# Recognition of a DUF1491 family protein by a helical minibinder

The starting design is an 80-residue minibinder that lays its first helix across a DUF1491 family protein, with its second and fourth helices making flanking contacts.

Target sequence: MRVTTDFWVSAYVRRRNDGGRFTAVVRRGSAEAGAVFVKISRLDGTADLFAPLPQAFFGEGETATTGGRIFEQVMVAAPEADVDSRLASERRFDPDCWIVESESRDGGHDLDVRSADDLG

Starting binder sequence: SEERRFILRELRVFIRILLRLQGREPELEEFGEKYDFNSLEGLEAQESFFPPPKNEVQRRFYEGFKKYLEKMREVLEREQ

The predicted pose of the binder on its target:
Amino acid sequence: MRVTTDFWVSAYVRRRNDGGRFTAVVRRGSAEAGAVFVKISRLDGTADLFAPLPQAFFGEGETATTGGRIFEQVMVAAPEADVDSRLASERRFDPDCWIVESESRDGGHDLDVRSADDLG
Amino acid sequence: SEERRFILRELRVFIRILLRLQGREPELEEFGEKYDFNSLEGLEAQESFFPPPKNEVQRRFYEGFKKYLEKMREVLEREQ
């Protein structure tokens, strides 16, 4: 079963906000097929950035808990301006992408985070 | 068109990761400007952009890239 990007993002945003973490979509992309980037603002001038990993490497049963999206952390507590600059570059490469920002002082993200080295 | 968009999303993810694994992340925008994802000529030119993979992780993502490039070629041929 394939979850649209719009549905996945809506569910993620609702889940984060229900947990008390202010979260918003700052860029909308393709409703059905957009890639999703997630920025976690630590509220100290730094942020984390999570980029998508290929859905093609999933087994059919692996994604039930996250709606089929896995991420890799590509920036760790970096200056927020550097994260925003990276996101600007990603937007230019992929006009269909979504950007979601969430606030979390402790860096919590509620994402399925993996390393490219571990796929396959 | 929606099938094409799904394939394109995965293709872009593979390209991004391959560039990172090769230490070439600054080339991301150049790649996007150089290759047209919506033409058969643009797709064919992409295959030679990446050198042969140097390790197993690169090989997995390179094979995924080639698979999705072929899927895109098939969709474009069907549509034109």
């Amino acid at each position: 079963m394939r979850v649209t990007t719009d549905f996945w993002v809506s569910a993620y945003v609702r889940r984060r906000n229900d947990g008390g973490r202010f979260t918003a979509v700052v860029r909308r992309g393709s409703a059905e097929a957009g890639a999703v980037f997630v920025k976690i603002s630590r509220l100290d001038g730094t942020a984390d950035l999570f980029a998508p990993l290929p859905q093609a490497f999933f087994g059919e049963g692996e994604t039930a808990t996250t709606g089929g999206r896995i991420f890799e952390q590509v920036m760790v507590a970096a200056p927020e301006a550097d994260v925003d600059s990276r996101l600007a570059s990603e937007r230019r490469f992929d006009p269909d992408c979504w950007i979601v920002e969430s606030e979390s002082r402790d860096g919590g993200h509620d994402l399925d985070v993996r390393s490219a080295d571990d796929l396959g | 068109s929606e099938e094409r968009r799904f394939i394109l999303r995965e293709l872009r993810v593979f390209i991004r990761i391959l560039l990172r694994l090769q230490g070439r992340e600054p080339e991301l925008e150049e790649f996007g400007e150089k290759y047209d994802f919506n033409s058969l000529e643009g797709l064919e030119a992409q295959e030679s952009f990446f050198p042969p993979p140097k390790n197993e992780v690169q090989r997995r993502f390179y094979e995924g890239f080639k698979k999705y490039l072929e899927k895109m070629r098939e969709v474009l041929e069907r549509e034109q």

Binder Val13, Phe14, Ile17 and Phe61 cover a nonpolar patch formed by target Pro52, Leu53, Pro54 and Phe57. Binder Arg12, Ile15, Leu28 and Phe37 gather around target Phe93, and salt bridges border both regions. All structures and binding effects described here are computed predictions, not measurements. Each step makes its replacements in the working design, the best one up to that point.

## 1. p.Arg12Tyr/p.Val57Thr

This step models p.Arg12Tyr/p.Val57Thr, which is predicted to impair binding. In helix 1, tyrosine still lies against target Phe93 and Asp94 but cannot reproduce arginine's salt bridges to Asp94 and Asp96. In helix 4, threonine only grazes target Asp117, where valine rests. Lost charge pairing is a plausible cause, though the replacements are not separated. Neither is kept.

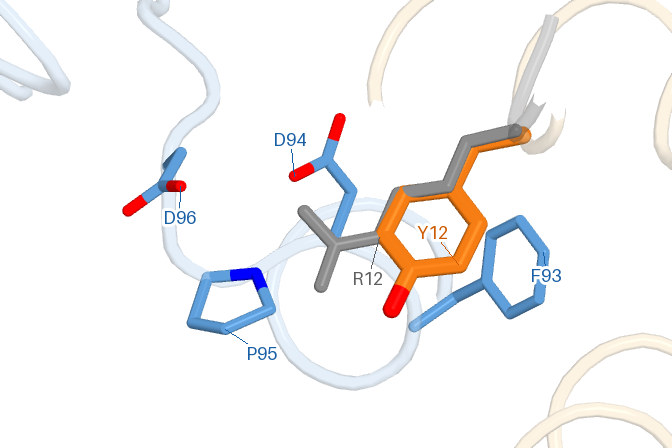
Binder p.Arg12Tyr beside target Phe93, Asp94 and Asp96, with the old side chain gray, the new one orange and target residues blue. Dashes in these pictures mark polar contacts in a single prediction; the text counts only contacts that most of the models share.

## 2. p.Arg12Val

The p.Arg12Val variant is predicted to lose much of its affinity. The binder can no longer be placed reliably on the target. Valine is short and uncharged, so it presumably cannot both cover target Phe93 and pair with Asp94 and Asp96, as arginine does. Arginine stays.

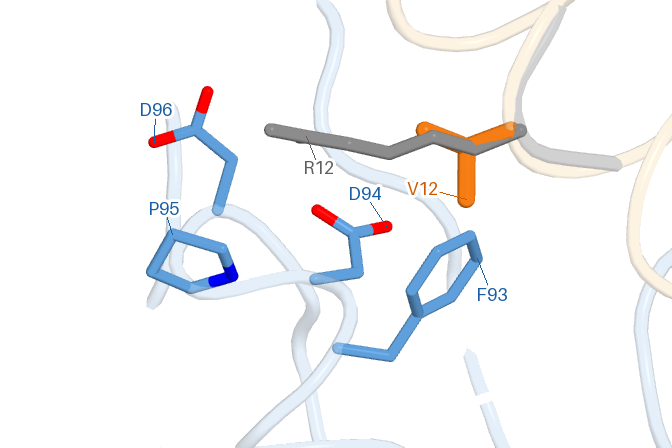
Binder p.Arg12Val with target Phe93, Asp94 and Asp96.

## 3. p.Phe14Leu

Little effect on affinity is expected from p.Phe14Leu. Like phenylalanine, leucine at this helix 1 position meets target Pro54 and Phe57, suggesting that nonpolar bulk matters more here than an aromatic ring. Binder Phe37 loses its contact with target Phe93 at no evident cost. The replacement is not adopted.

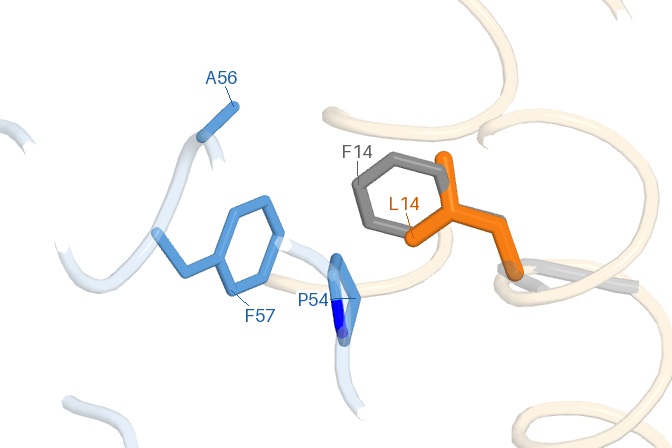
Binder p.Phe14Leu with target Pro54 and Phe57.

## 4. p.Glu10Arg

When p.Glu10Arg is modeled, it appears to impair binding severely. The helix 1 glutamate rests on target Pro54 and hydrogen-bonds to the backbone of Gln55 and Ala56, whereas the arginine variant has no dependable binding arrangement. Exposed backbone NH groups generally suit a carboxylate, so a longer, positive side chain is probably a mismatch. It is discarded.

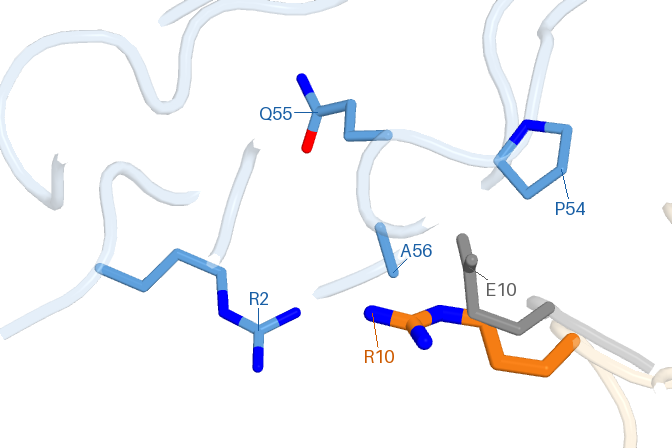
Binder p.Glu10Arg with target Arg2, Pro54, Gln55 and Ala56.

## 5. p.Phe6Leu

The p.Phe6Leu variant is predicted to keep about the same affinity. Early in helix 1, phenylalanine touches target Arg2, Glu32 and Ala33. Leucine gives up Glu32 but holds the others, so the ring's extra reach seems to add little. The working design is unchanged.

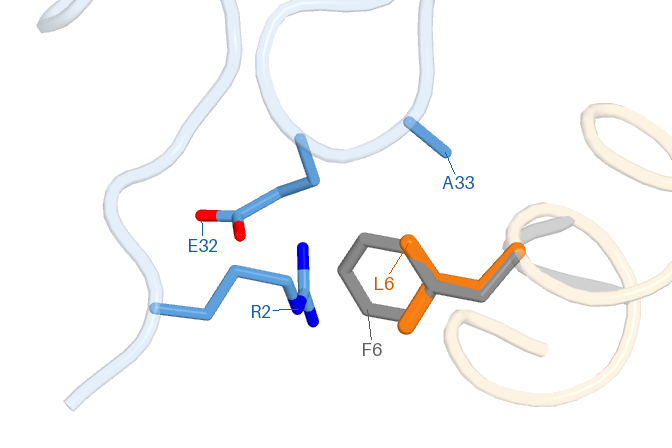
Binder p.Phe6Leu with target Arg2, Glu32 and Ala33.

## 6. p.Glu10Asp/p.Arg12Lys

The predicted effect of p.Glu10Asp/p.Arg12Lys on affinity is beneficial. Binder Lys12 stays against target Phe93 and keeps the salt bridge to Asp94, losing the one to Asp96 but adding a hydrogen bond to the Phe93 backbone. The shorter binder Asp10 gives up glutamate's hold on target Pro54, Gln55 and Ala56 and finds no lasting partner.

Both replacements preserve charge, unlike the earlier ones at these positions, which suggests that charge matters more than the exact original contacts. Neither can be credited alone, and both are carried forward.

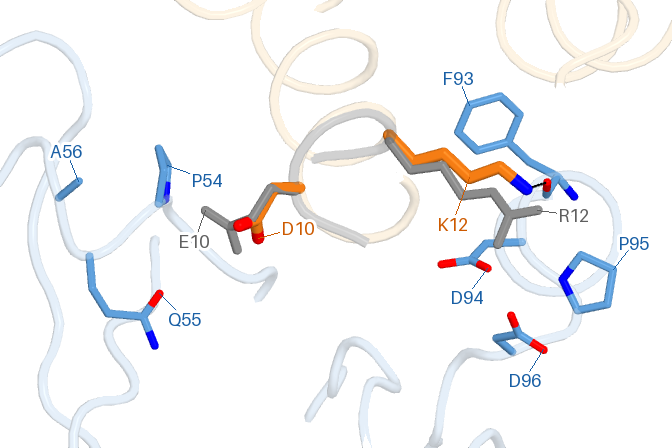
Binder p.Glu10Asp/p.Arg12Lys with target Pro54 to Ala56 and Phe93 to Asp96.

## 7. p.Arg5Gln/p.Leu28Trp

Modeled here is p.Arg5Gln/p.Leu28Trp, and it appears to weaken binding greatly. Binder position 5 trades a salt bridge with target Asp96 for a hydrogen bond to Ser30. In helix 2, tryptophan keeps leucine's contact with target Phe93 but not with Glu90. Target Phe93 also loses its contact with binder Ile15 and its hydrogen bond from binder Lys12. The large indole may disturb this cluster, although its effect is not isolated. Both replacements are dropped.

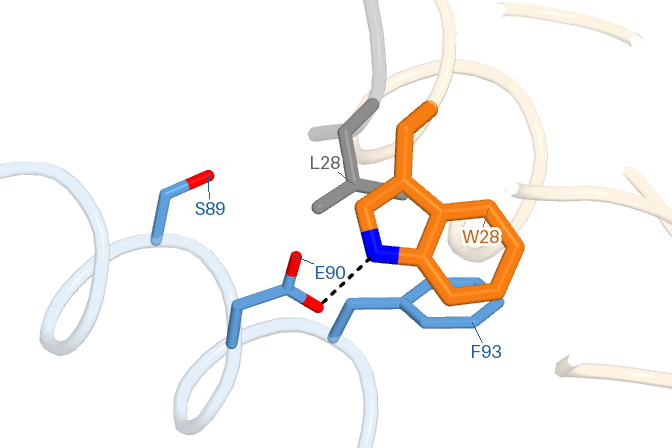
Binder p.Leu28Trp with target Ser89, Glu90 and Phe93.

## 8. p.Ile15Trp/p.Phe37Met

The p.Ile15Trp/p.Phe37Met variant suffers a large loss of predicted affinity. Tryptophan in helix 1 still touches target Phe93, but methionine in the binder's loop does not maintain phenylalanine's contact with it. As in step 7, binder Lys12 loses its backbone hydrogen bond and binder Glu29 parts from target Ser89. The fit around target Phe93 may tolerate little reshaping, and the pair is not kept.

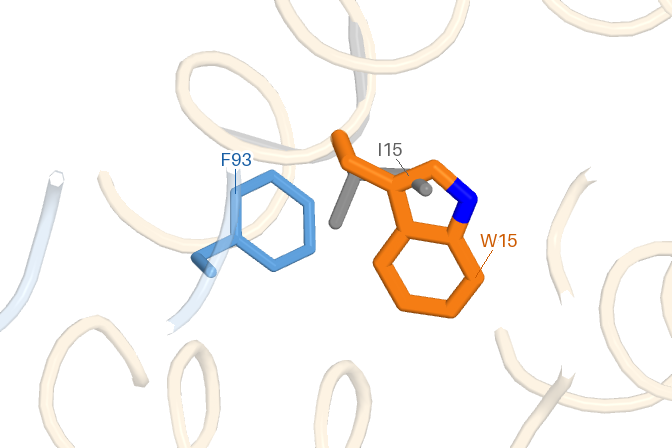
Binder p.Ile15Trp with target Phe93.

## 9. p.Arg5His/p.Arg9His

No appreciable effect on affinity is expected from p.Arg5His/p.Arg9His. In helix 1, His5 loses the salt bridge to target Asp96 and only skims Glu32 and Ala33. Binder Arg9 runs along target Ala33 to Ala35, near the like charge of target Arg69, while its replacement meets Ala35 and Gln55. Binder Asp10 gains contact with target Pro54 and Gln55, so gains may offset losses. The arginines remain.

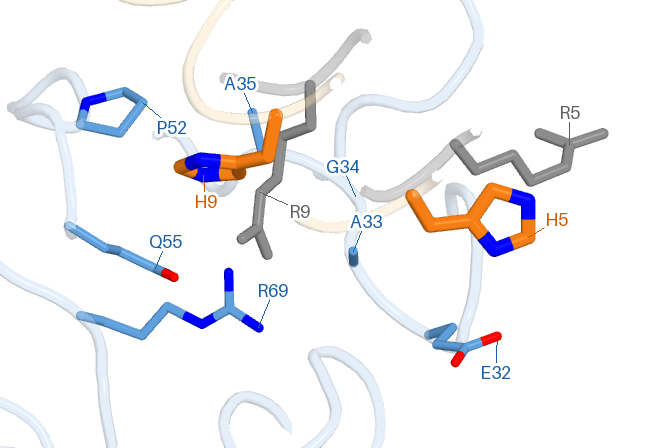
Binder p.Arg5His/p.Arg9His with target Glu32 to Ala35, Gln55 and Arg69.

## 10. p.Phe6Arg/p.Val57Ala

In the model, p.Phe6Arg/p.Val57Ala appears to impair binding sharply. Binder Arg6 retains target Ala33 but loses Arg2 and Glu32. Binder Ala57 settles against target Asp118 and Leu119, in a loop that valine only brushes. Repulsion from target Arg2 is one possible cause, but the smaller side chain at binder position 57 may also contribute. Neither replacement is retained.

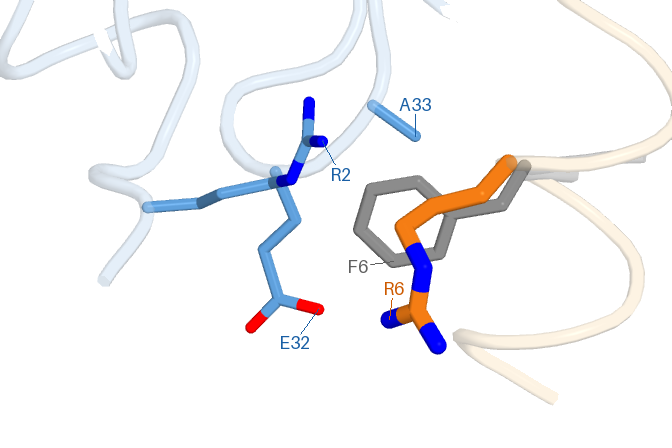
Binder p.Phe6Arg with target Arg2, Glu32 and Ala33.

## 11. p.Arg5His/p.Gly32Leu

The p.Arg5His/p.Gly32Leu variant is expected to lose affinity heavily. No trustworthy complex emerges, so its contacts are unknown. In the working design, Arg5 pairs with target Asp96, and Gly32 of helix 2 lies just within reach of target Phe93. Since His5 is tolerated in step 9, albeit with another partner, crowding by leucine is the likelier explanation. The pair is set aside.

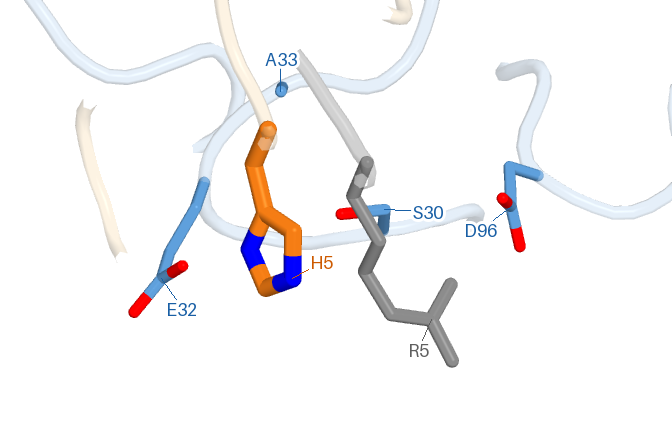
Binder p.Arg5His with target Ser30, Glu32, Ala33 and Asp96.

## 12. p.Glu29Gln/p.Arg60Leu

For p.Glu29Gln/p.Arg60Leu, essentially no change in affinity is expected. In helix 2, glutamine exchanges the salt bridge with target Arg92 for hydrogen bonds to Ser89 and Arg92, which may compensate. In helix 4, leucine lies against target Phe57 and Leu119 as arginine does, suggesting a mainly nonpolar contact. The working design stands.

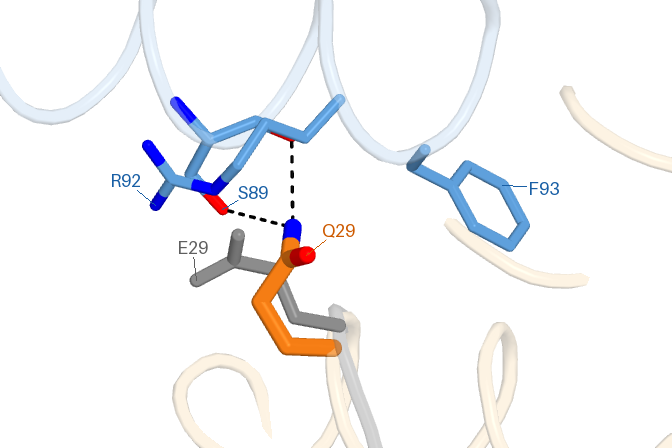
Binder p.Glu29Gln with target Ser89, Arg92 and Phe93.

## 13. p.Phe6Glu

Modeling p.Phe6Glu suggests that binding is largely unaffected. Glutamate keeps only target Ala33, losing Arg2 and Glu32 just as arginine does in step 10. Those lost contacts alone are therefore unlikely to explain that earlier drop, which points instead to the positive charge or to p.Val57Ala. Phenylalanine stays.

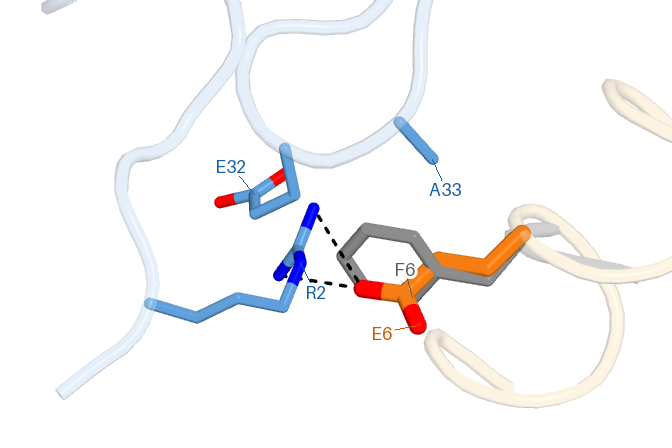
Binder p.Phe6Glu with target Arg2, Glu32 and Ala33.

## 14. p.Phe61Tyr

The p.Phe61Tyr variant gains predicted affinity. The helix 4 ring remains seated among target Pro54, Phe57, Ala116 and Leu119, and tyrosine adds a hydrogen bond to the Ala116 backbone. The benefit probably comes from a hydroxyl that finds a polar partner without sacrificing the ring's fit. Elsewhere, binder Arg20 gains contact with target Val74, while binder Ile17 leaves target Leu53. Tyr61 joins the working design.

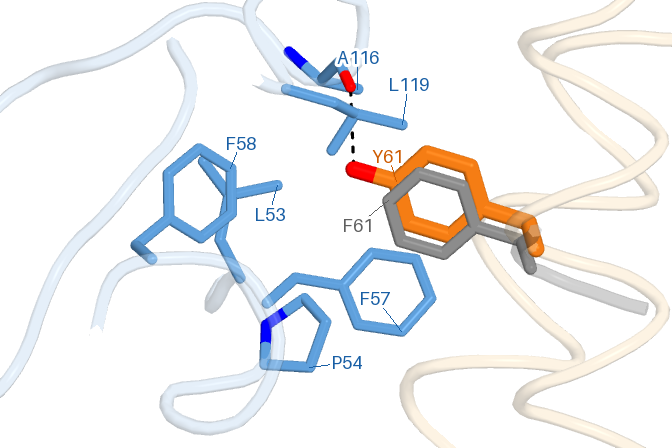
Binder p.Phe61Tyr with target Pro54, Phe57, Ala116 and Leu119.

## 15. p.Val13Ile/p.Gln46Met

The computed effect of p.Val13Ile/p.Gln46Met on affinity is favorable. In helix 1, isoleucine covers target Pro52, Leu53 and Pro54 as valine does, perhaps more fully with its extra carbon. At position 46 in helix 3, neither glutamine nor methionine engages the target consistently. The contacts do not reveal which replacement helps, and both are carried forward.

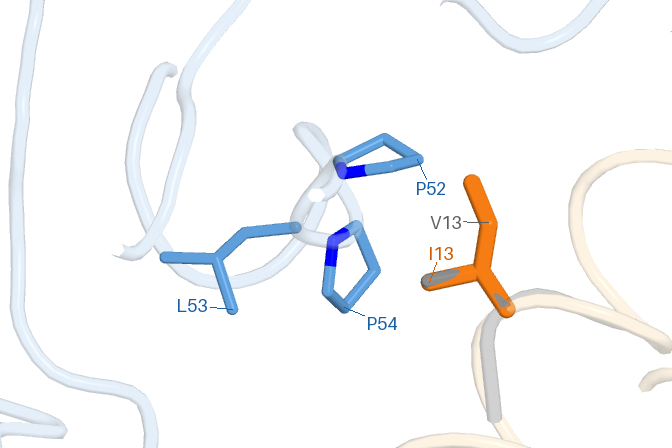
Binder p.Val13Ile with target Pro52, Leu53 and Pro54.

## 16. p.Phe37Asn/p.Arg60Lys

This step models p.Phe37Asn/p.Arg60Lys, which is predicted to weaken binding greatly. The polar binder Asn37 loses contact with target Phe93, and binder Arg16 loses a salt bridge to target Asp94. Binder Lys60 keeps target Leu119, adding a hydrogen bond to its backbone and a contact with Phe57.

Removing binder Phe37 is the suspected cause, echoing step 8, though it is never tested alone. Because its target contact lapses harmlessly in step 3, the ring may also support the binder's own structure. Neither replacement is kept.

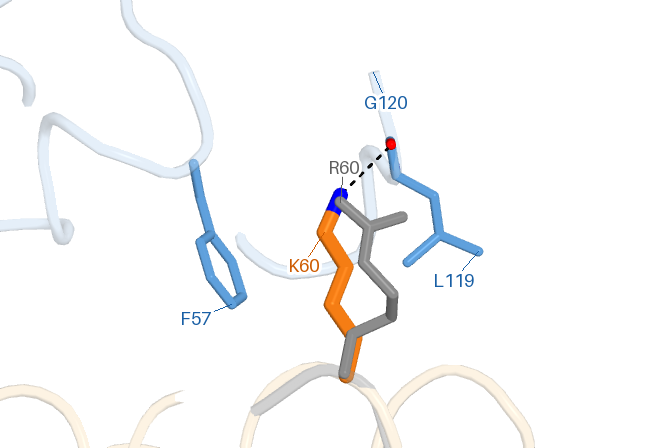
Binder p.Arg60Lys with target Phe57, Leu119 and Gly120.

## The resulting design

The best design comes from step 15. It carries p.Glu10Asp/p.Arg12Lys/p.Val13Ile/p.Gln46Met/p.Phe61Tyr and is predicted to bind far better than the starting design, with a confidently modeled interface.

Final binder sequence: SEERRFILRDLKIFIRILLRLQGREPELEEFGEKYDFNSLEGLEAMESFFPPPKNEVQRRYYEGFKKYLEKMREVLEREQ

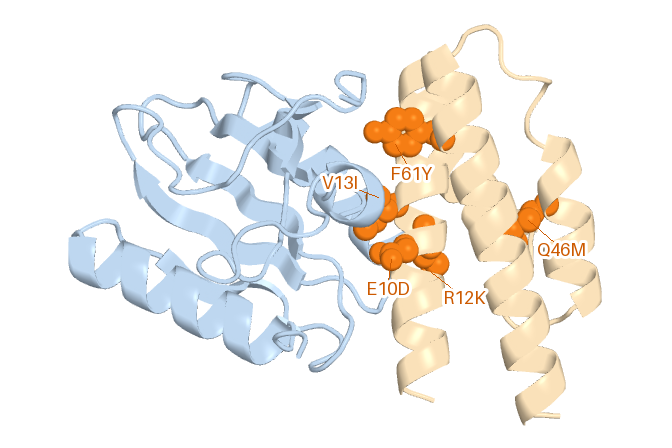
The whole final complex, with the target pale blue, the binder pale orange and side chains that differ from the start as orange spheres.

## What this target asks of a binder

Over the target's Pro52 to Phe57 patch, the predictions favor nonpolar binder side chains: isoleucine at 13 (tested only alongside Met46), phenylalanine or leucine at 14, and tyrosine at 61, which also bonds to the target backbone. Binder position 10 fares best with an acidic residue.

Around target Phe93 and Asp94, they favor a long, positive side chain at binder position 12, with Lys12 and Asp10 the best combination tried, and they favor retaining binder Ile15, Leu28, Gly32 and Phe37. Binder positions 5, 6, 9, 29 and 60 accept some variation without predicted gain.

The predictions argue against arginine at binder position 10 and valine at 12. On the less certain evidence of paired replacements, they also discourage tyrosine at 12, arginine at 6 with alanine at 57, added bulk at 15, 28 or 32, and loss of the ring at 37.